# Substitutions in a minibinder designed against PilT

The target was the twitching motility protein PilT from Eubacteriales.

Target sequence: MLMIKVVCGKKGSGKTRALVDSANSFVSTALGDAVFIDGSSQLMCDLHHKVRFINVSEFPIDISSSCTFLGFLCGIISSNFDVKWVYMDDLIRIVRKPPHEMKELFDGFNELSEKFNVDFYVSIEGDPDSMPDFIKVCY

Starting binder sequence: GYKLSFVPSKKLSEKEKEILLDVKEKLEENFELIETLEEAEKFMKRAAKYNKFLKKKKGISLKDKKLNEEFEKVMKEFYENVKERLEREGN

The two are predicted to dock like this:
Amino acid sequence: MLMIKVVCGKKGSGKTRALVDSANSFVSTALGDAVFIDGSSQLMCDLHHKVRFINVSEFPIDISSSCTFLGFLCGIISSNFDVKWVYMDDLIRIVRKPPHEMKELFDGFNELSEKFNVDFYVSIEGDPDSMPDFIKVCY
Amino acid sequence: GYKLSFVPSKKLSEKEKEILLDVKEKLEENFELIETLEEAEKFMKRAAKYNKFLKKKKGISLKDKKLNEEFEKVMKEFYENVKERLEREGN
Repeated sequence: MLMIKVVCGKKGSGKTRALVDSANSFVSTALGDAVFIDGSSQLMCDLHHKVRFINVSEFPIDISSSCTFLGFLCGIISSNFDVKWVYMDDLIRIVRKPPHEMKELFDGFNELSEKFNVDFYVSIEGDPDSMPDFIKVCY
Repeated sequence: GYKLSFVPSKKLSEKEKEILLDVKEKLEENFELIETLEEAEKFMKRAAKYNKFLKKKKGISLKDKKLNEEFEKVMKEFYENVKERLEREGN
């Protein structure tokens, strides 16, 4: 089915709220764990206390390349087999690359999802109609 | 919804009061979701980190004794109220 879900839109279009609501709703079902990744700590207390919150801007090393970011995700997922959802708020800011350069990253997301049975919910700022096809199929 | 009785001191700046009220609101929103004292303690650690983030964002010293005392007051009230609720529900 859908392994990667993307919400795309301009700043203020409700993308972040959609991710927060989904994470909070999911952990309340007790069907698995959720990890929420962001570039700021602004939202850390908007999330249900059972959601694991990670602010990557606090890391002492840069993990914005496709290889380092996918390695970071592997570490998260392999350390907790109950993780079912991984949320990424404002992916452009987290990985510091434009959507057209994210093909390898999305390929990695698909591989991790298939291998570990984990779903991804990602927000991307921008015009939904201008995104590459590999992102649009995740809408 | 659940409400804490805590009110920030009138002697604090508007920025300092905003931080305490923001934290207070997050504590209130999460009060009914806490099922154990261990969960309360974990959320309070998250709230403490959030408080430091807000101070950094507003350019406020982490060493301000009055603000730190006020933060400890609201956290203490939250903990005691969660403890009381959980004890009542366990009976």

Every structure and binding outcome described here was computed rather than measured.

## Glutamine in place of binder Glu39 and phenylalanine in place of Asn51

This mutant ranked better than the starting design and became the parent sequence. In the binder's second helix, Gln39 lay against target His49 as the glutamate had, while neither residue at position 51 made lasting contact with the target. The contacts did not explain the gain, and neither substitution could be credited alone.

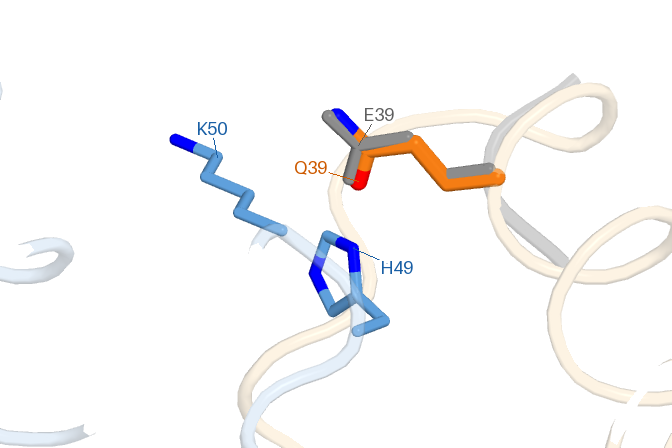
Glutamine in place of Glu39 near target His49 and Lys50, with the old side chain gray, the new one orange and target residues blue. Each close-up shows one of several predicted models, with close polar atoms joined by dashes; the text counts only contacts that most of the models share.

## Glutamine in place of binder Val82

The substitution was predicted to impair binding severely, and the parent sequence was kept. Val82, in the third helix, had no persistent target contact, yet the mutant could not be placed reliably on the target. A polar side chain here may have disturbed the binder's own hydrophobic packing.

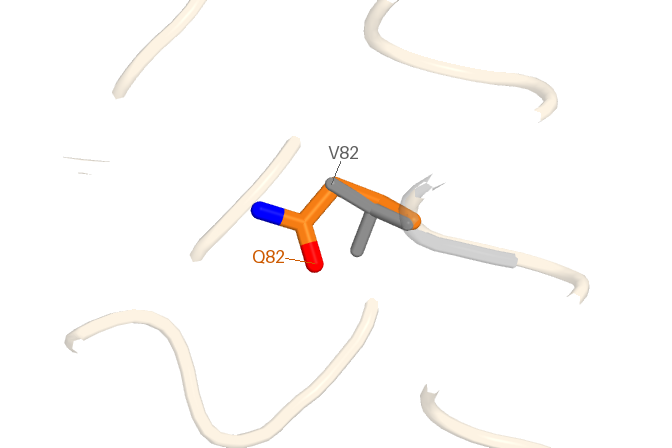
Glutamine in place of Val82, overlaid on the parent pose, with no target residue close enough to draw.

## Arginine in place of binder Glu29 and glutamine in place of Glu80

By the model, this mutant was more likely to bind, and both substitutions were carried forward. Glu29, in the first helix, had put a negative charge beside target Asp46; arginine replaced that mismatch with a salt bridge. Binder Asn30 also gained a hydrogen bond to the backbone of target His49. Position 80, in the third helix, remained uninvolved in the interface, so charge reversal was the likelier explanation, although it was not tested alone.

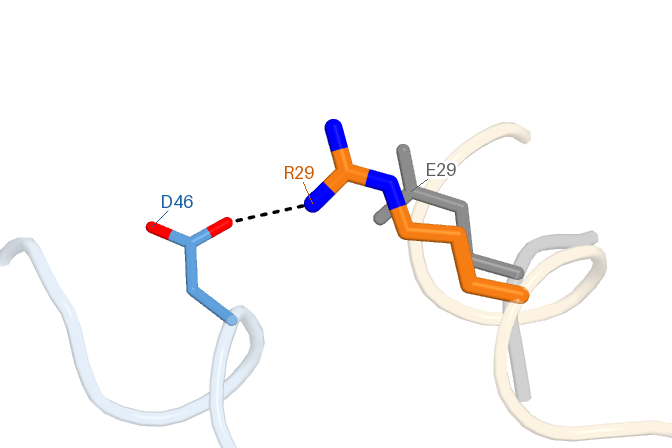
Arginine in place of Glu29, with target Asp46.

## Leucine in place of both binder Phe43 and Ala47

The pair ranked far worse and was discarded. In the parent's second helix, Phe43 had rested against target His49 and Ala47 had only grazed target Cys45. The mutant had no dependable bound arrangement. Loss of an aromatic face suited to histidine was a possible cause, as was a poor fit of leucine at position 47.

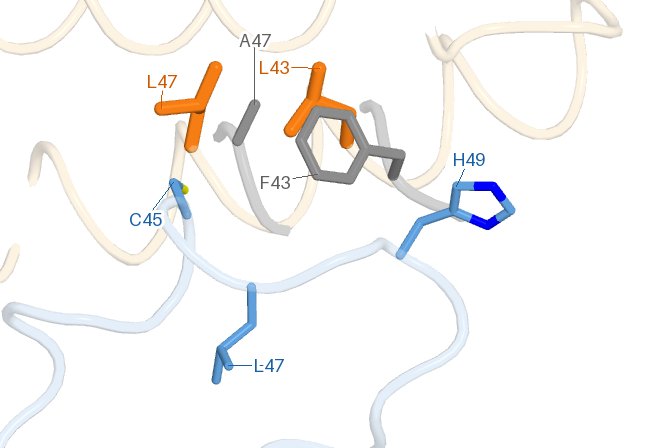
Leucine in place of Phe43 and Ala47, with target Cys45, Leu47 and His49.

## Arginine in place of binder Ile34 and leucine in place of Arg46

These substitutions were expected to reduce affinity greatly and were not retained. Ile34, in a loop, had contacted target His49. Arg46, in the second helix, had hydrogen-bonded to the backbone of target Met44, Leu47, His49 and Val51 while lying against Met44 and Cys45. Leucine cannot donate such side-chain bonds, which may explain why no reliable complex emerged, though the loop change could have contributed.

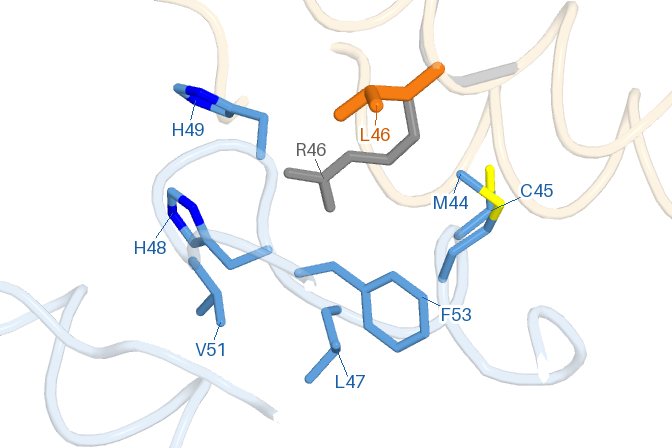
Leucine in place of Arg46, overlaid on the parent pose, with target Met44, Cys45, Leu47, His48, His49, Val51 and Phe53.

## Tyrosine in place of binder Phe43 and arginine in place of Ala47

The combination was predicted to be highly damaging, so the parent sequence stood. Tyrosine kept the ring that had met target His49 but added a hydroxyl, and arginine put a long, charged chain where alanine had just reached target Cys45. Either might have been hard to accommodate, but the binder's placement was too uncertain to tell.

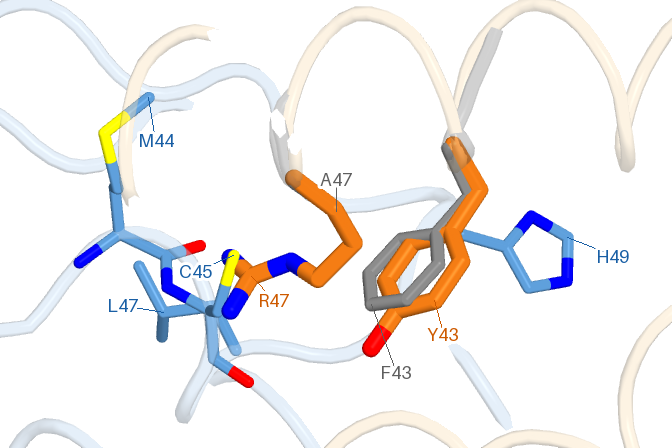
Tyrosine in place of Phe43 and arginine in place of Ala47, overlaid on the parent pose, with target Met44, Cys45, Leu47 and His49.

## Alanine in place of binder Gln39 and glutamine in place of Phe43

The model made this mutant much less likely to bind, and it was dropped. Both original side chains had leaned on target His49. Shortening one and making the other polar probably stripped away packing around the histidine, and no convincing binding mode remained.

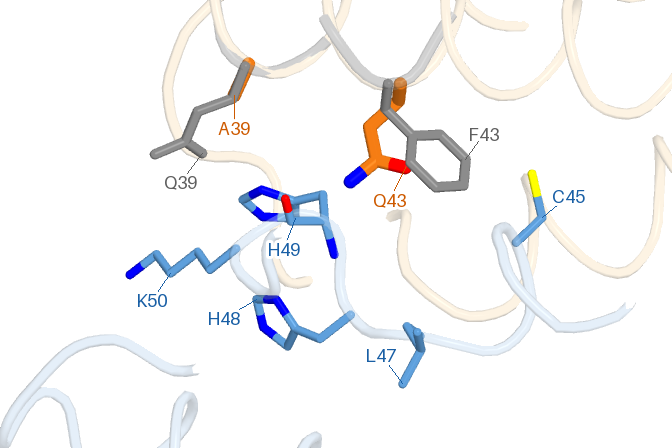
Alanine in place of Gln39 and glutamine in place of Phe43, overlaid on the parent pose, with target Cys45 and Leu47 through Lys50.

## Glutamate in place of binder Lys26 and asparagine in place of Arg46

This mutant ranked far below the parent sequence and was set aside, its position on the target unresolved. Lys26, in the first helix, had touched target Cys45 and formed a salt bridge with Asp46, which glutamate would be expected to repel. Asparagine was probably too short to reproduce the bonds from Arg46 to the target backbone. The two effects could not be separated.

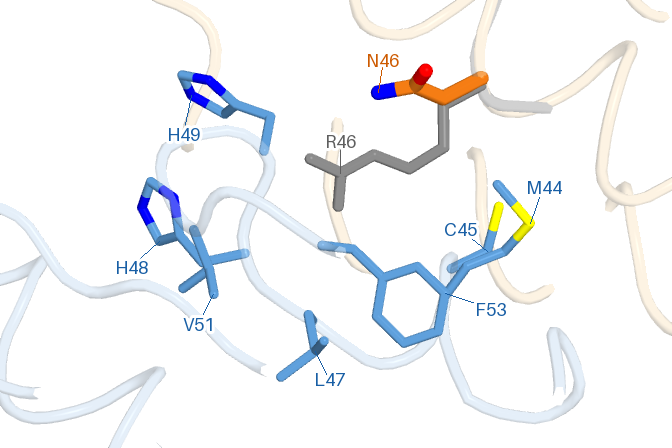
Asparagine in place of Arg46, overlaid on the parent pose, with target Met44, Cys45, Leu47, His48, His49, Val51 and Phe53.

## Glutamine in place of both binder Phe43 and Arg46

Binding was predicted to be strongly impaired, with no trustworthy complex, and neither substitution was kept. The ring beside target His49 was removed together with the arginine that gripped the target backbone. Glutamine can donate hydrogen bonds, but it lacks arginine's reach and charge, so it may have been a poor replacement at both sites.

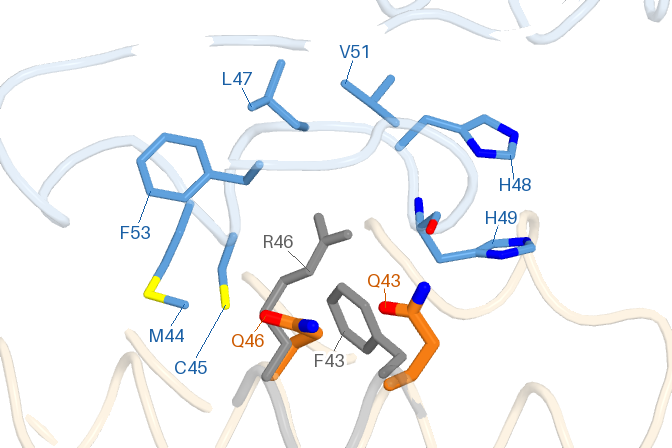
Glutamine in place of Phe43 and Arg46, overlaid on the parent pose, with target Met44, Cys45, Leu47, His48, His49, Val51 and Phe53.

## Asparagine in place of binder Glu35 and phenylalanine in place of Tyr50

A large reduction in affinity was expected, and the parent sequence was unchanged. Glu35, in the loop, had formed a salt bridge with target Lys50, and Tyr50, in the second helix, had covered target Gln42, Met44 and Cys45. The mutant lacked both the charge and the hydroxyl and could not be positioned with confidence. Which loss mattered was unclear.

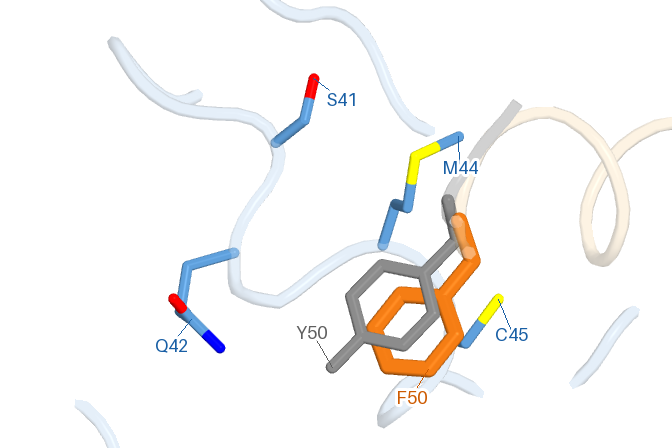
Phenylalanine in place of Tyr50, overlaid on the parent pose, with target Ser41, Gln42, Met44 and Cys45.

## Methionine in place of binder Lys26

This single substitution was predicted to be very damaging and was rejected; no credible bound structure was obtained. Methionine could in principle pack against target Cys45 as lysine had, but it cannot form a salt bridge with target Asp46. Together with the earlier glutamate mutant, this suggested that position 26 needed its positive charge.

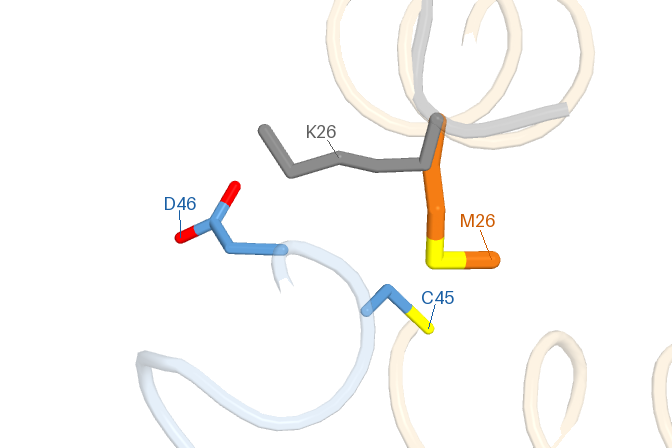
Methionine in place of Lys26, overlaid on the parent pose, with target Cys45 and Asp46.

## Valine in place of binder Glu35

The mutant was far less likely to bind, by the model, and was not taken further. Its orientation on the target was uncertain. Like asparagine before it, valine removed the charge that had paired with target Lys50, although a change in the shape of the binder loop could also have been responsible.

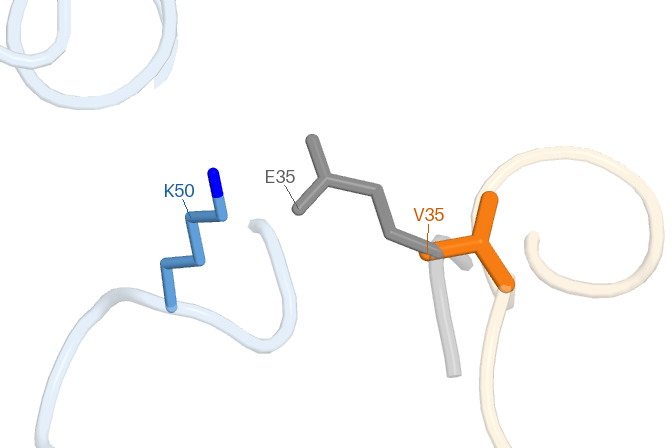
Valine in place of Glu35, with target Lys50.

## Glutamine in place of binder Asn30

The substitution was predicted to improve binding, and the mutant became the parent sequence. Asn30, in the first helix, had hydrogen-bonded to the backbone of target His49. Glutamine kept that bond, added one to the backbone of target Leu47 and settled against His48, while binder Phe43 gained contact with target Cys45. The extra methylene apparently let the amide reach further along the target loop.

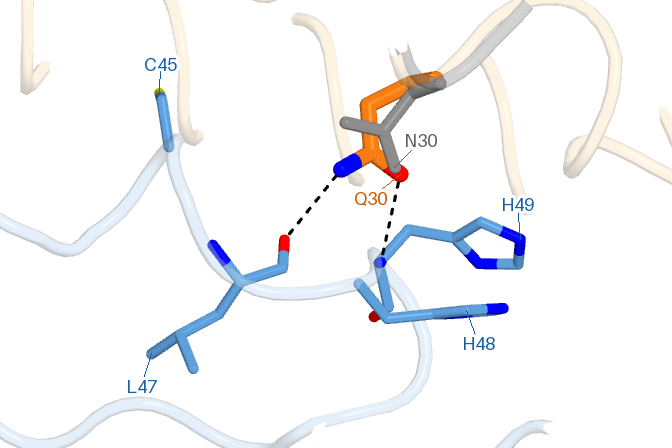
Glutamine in place of Asn30, with target Cys45, Leu47, His48 and His49.

## Glutamine in place of binder Leu33

This mutant ranked much worse, lacked a well-defined binding mode and was discarded. Leu33, in the first helix, had packed against target His48 and made a backbone hydrogen bond with His49. Glutamine could still offer the same backbone, so loss of the hydrophobic side chain was the more plausible cause.

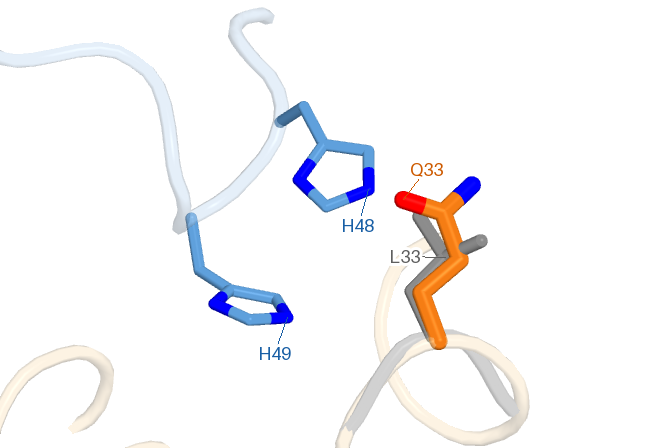
Glutamine in place of Leu33, overlaid on the parent pose, with target His48 and His49.

## Methionine in place of binder Ala47 and glutamate in place of Lys57

The pair was expected to reduce affinity, and the parent sequence was retained. Met47 made fuller contact with target Cys45 than alanine had. However, Glu57, further along the second helix, lost the lysine's hydrogen bond to target Gln42, and binder Arg46 lost its bond to the backbone of target Leu47. These losses seemed to outweigh the added packing, though neither substitution could be blamed individually.

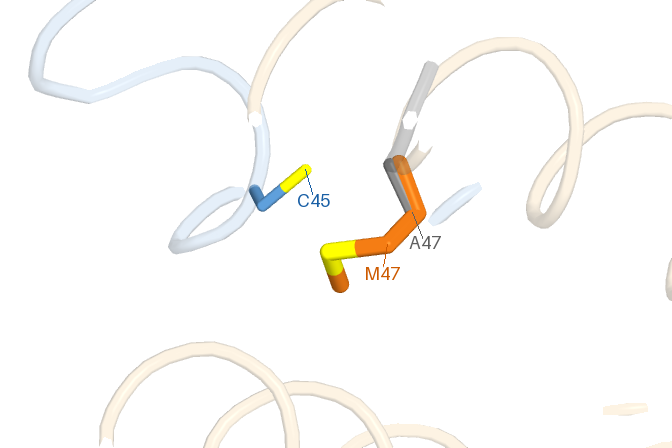
Methionine in place of Ala47, with target Cys45.

## Proline in place of binder Ser5 and lysine in place of Arg85

These substitutions were predicted to be tolerated, ranking about level with the parent sequence, and were not adopted. Neither position 5, in a loop, nor position 85, in the third helix, engaged the target before or after. The salt bridge from binder Glu35 to target Lys50 disappeared without evident cost, suggesting that this bridge alone did not explain the sensitivity of position 35.

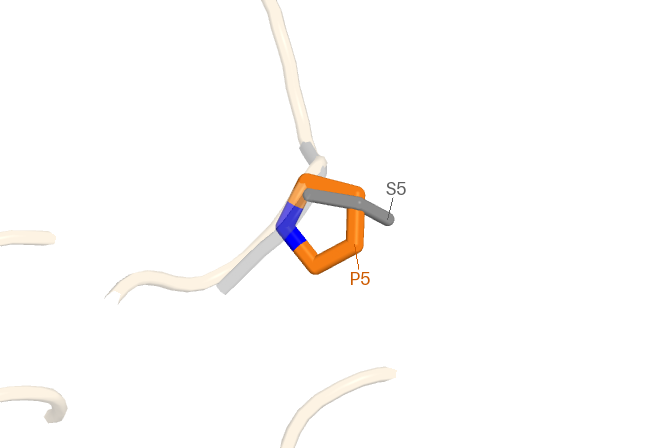
Proline in place of Ser5, with no target residue close enough to draw.

## Final design and interface preferences

The best design carried Arg29, Gln30, Gln39, Phe51 and Gln80. It ranked far better than the starting design, and its interface was predicted with confidence.

Final binder sequence: GYKLSFVPSKKLSEKEKEILLDVKEKLERQFELIETLEQAEKFMKRAAKYFKFLKKKKGISLKDKKLNEEFEKVMKEFYQNVKERLEREGN

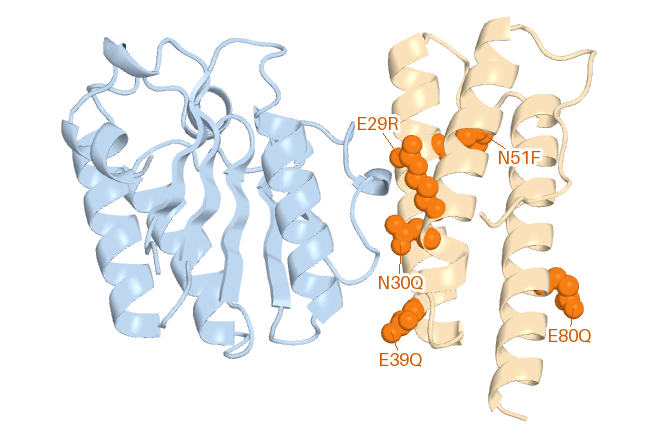
The final complex, with the target pale blue, the binder pale orange and side chains that differ from the start as orange spheres.

The predictions favored a binder that engaged the target from Ser41 to Val51 through charge pairing, backbone hydrogen bonds and close packing. Target Asp46 called for positive side chains, supplied by binder Lys26 and Arg29. The target backbone suited long hydrogen-bond donors: glutamine at binder position 30 and arginine at 46, although the latter was only replaced alongside other substitutions.

Target His48 was best met by hydrophobic Leu33, and His49 by binder Ile34, Gln39 and Phe43; every mutant lacking that phenylalanine fared badly, though each had a second change. Glutamate was preferred at binder position 35, near target Lys50. Binder Lys49, Tyr50 and Phe53 together covered target Ser41, Gln42, Met44 and Cys45, and Lys57 hydrogen-bonded to Gln42.

The predictions argued against acidic residues near target Asp46, loss of charge at binder positions 26 or 35, and glutamine in place of Leu33 or of Val82, even though the valine lay outside the interface. No mutant with a larger residue at binder position 47 improved on its parent, so alanine remained the favored choice there.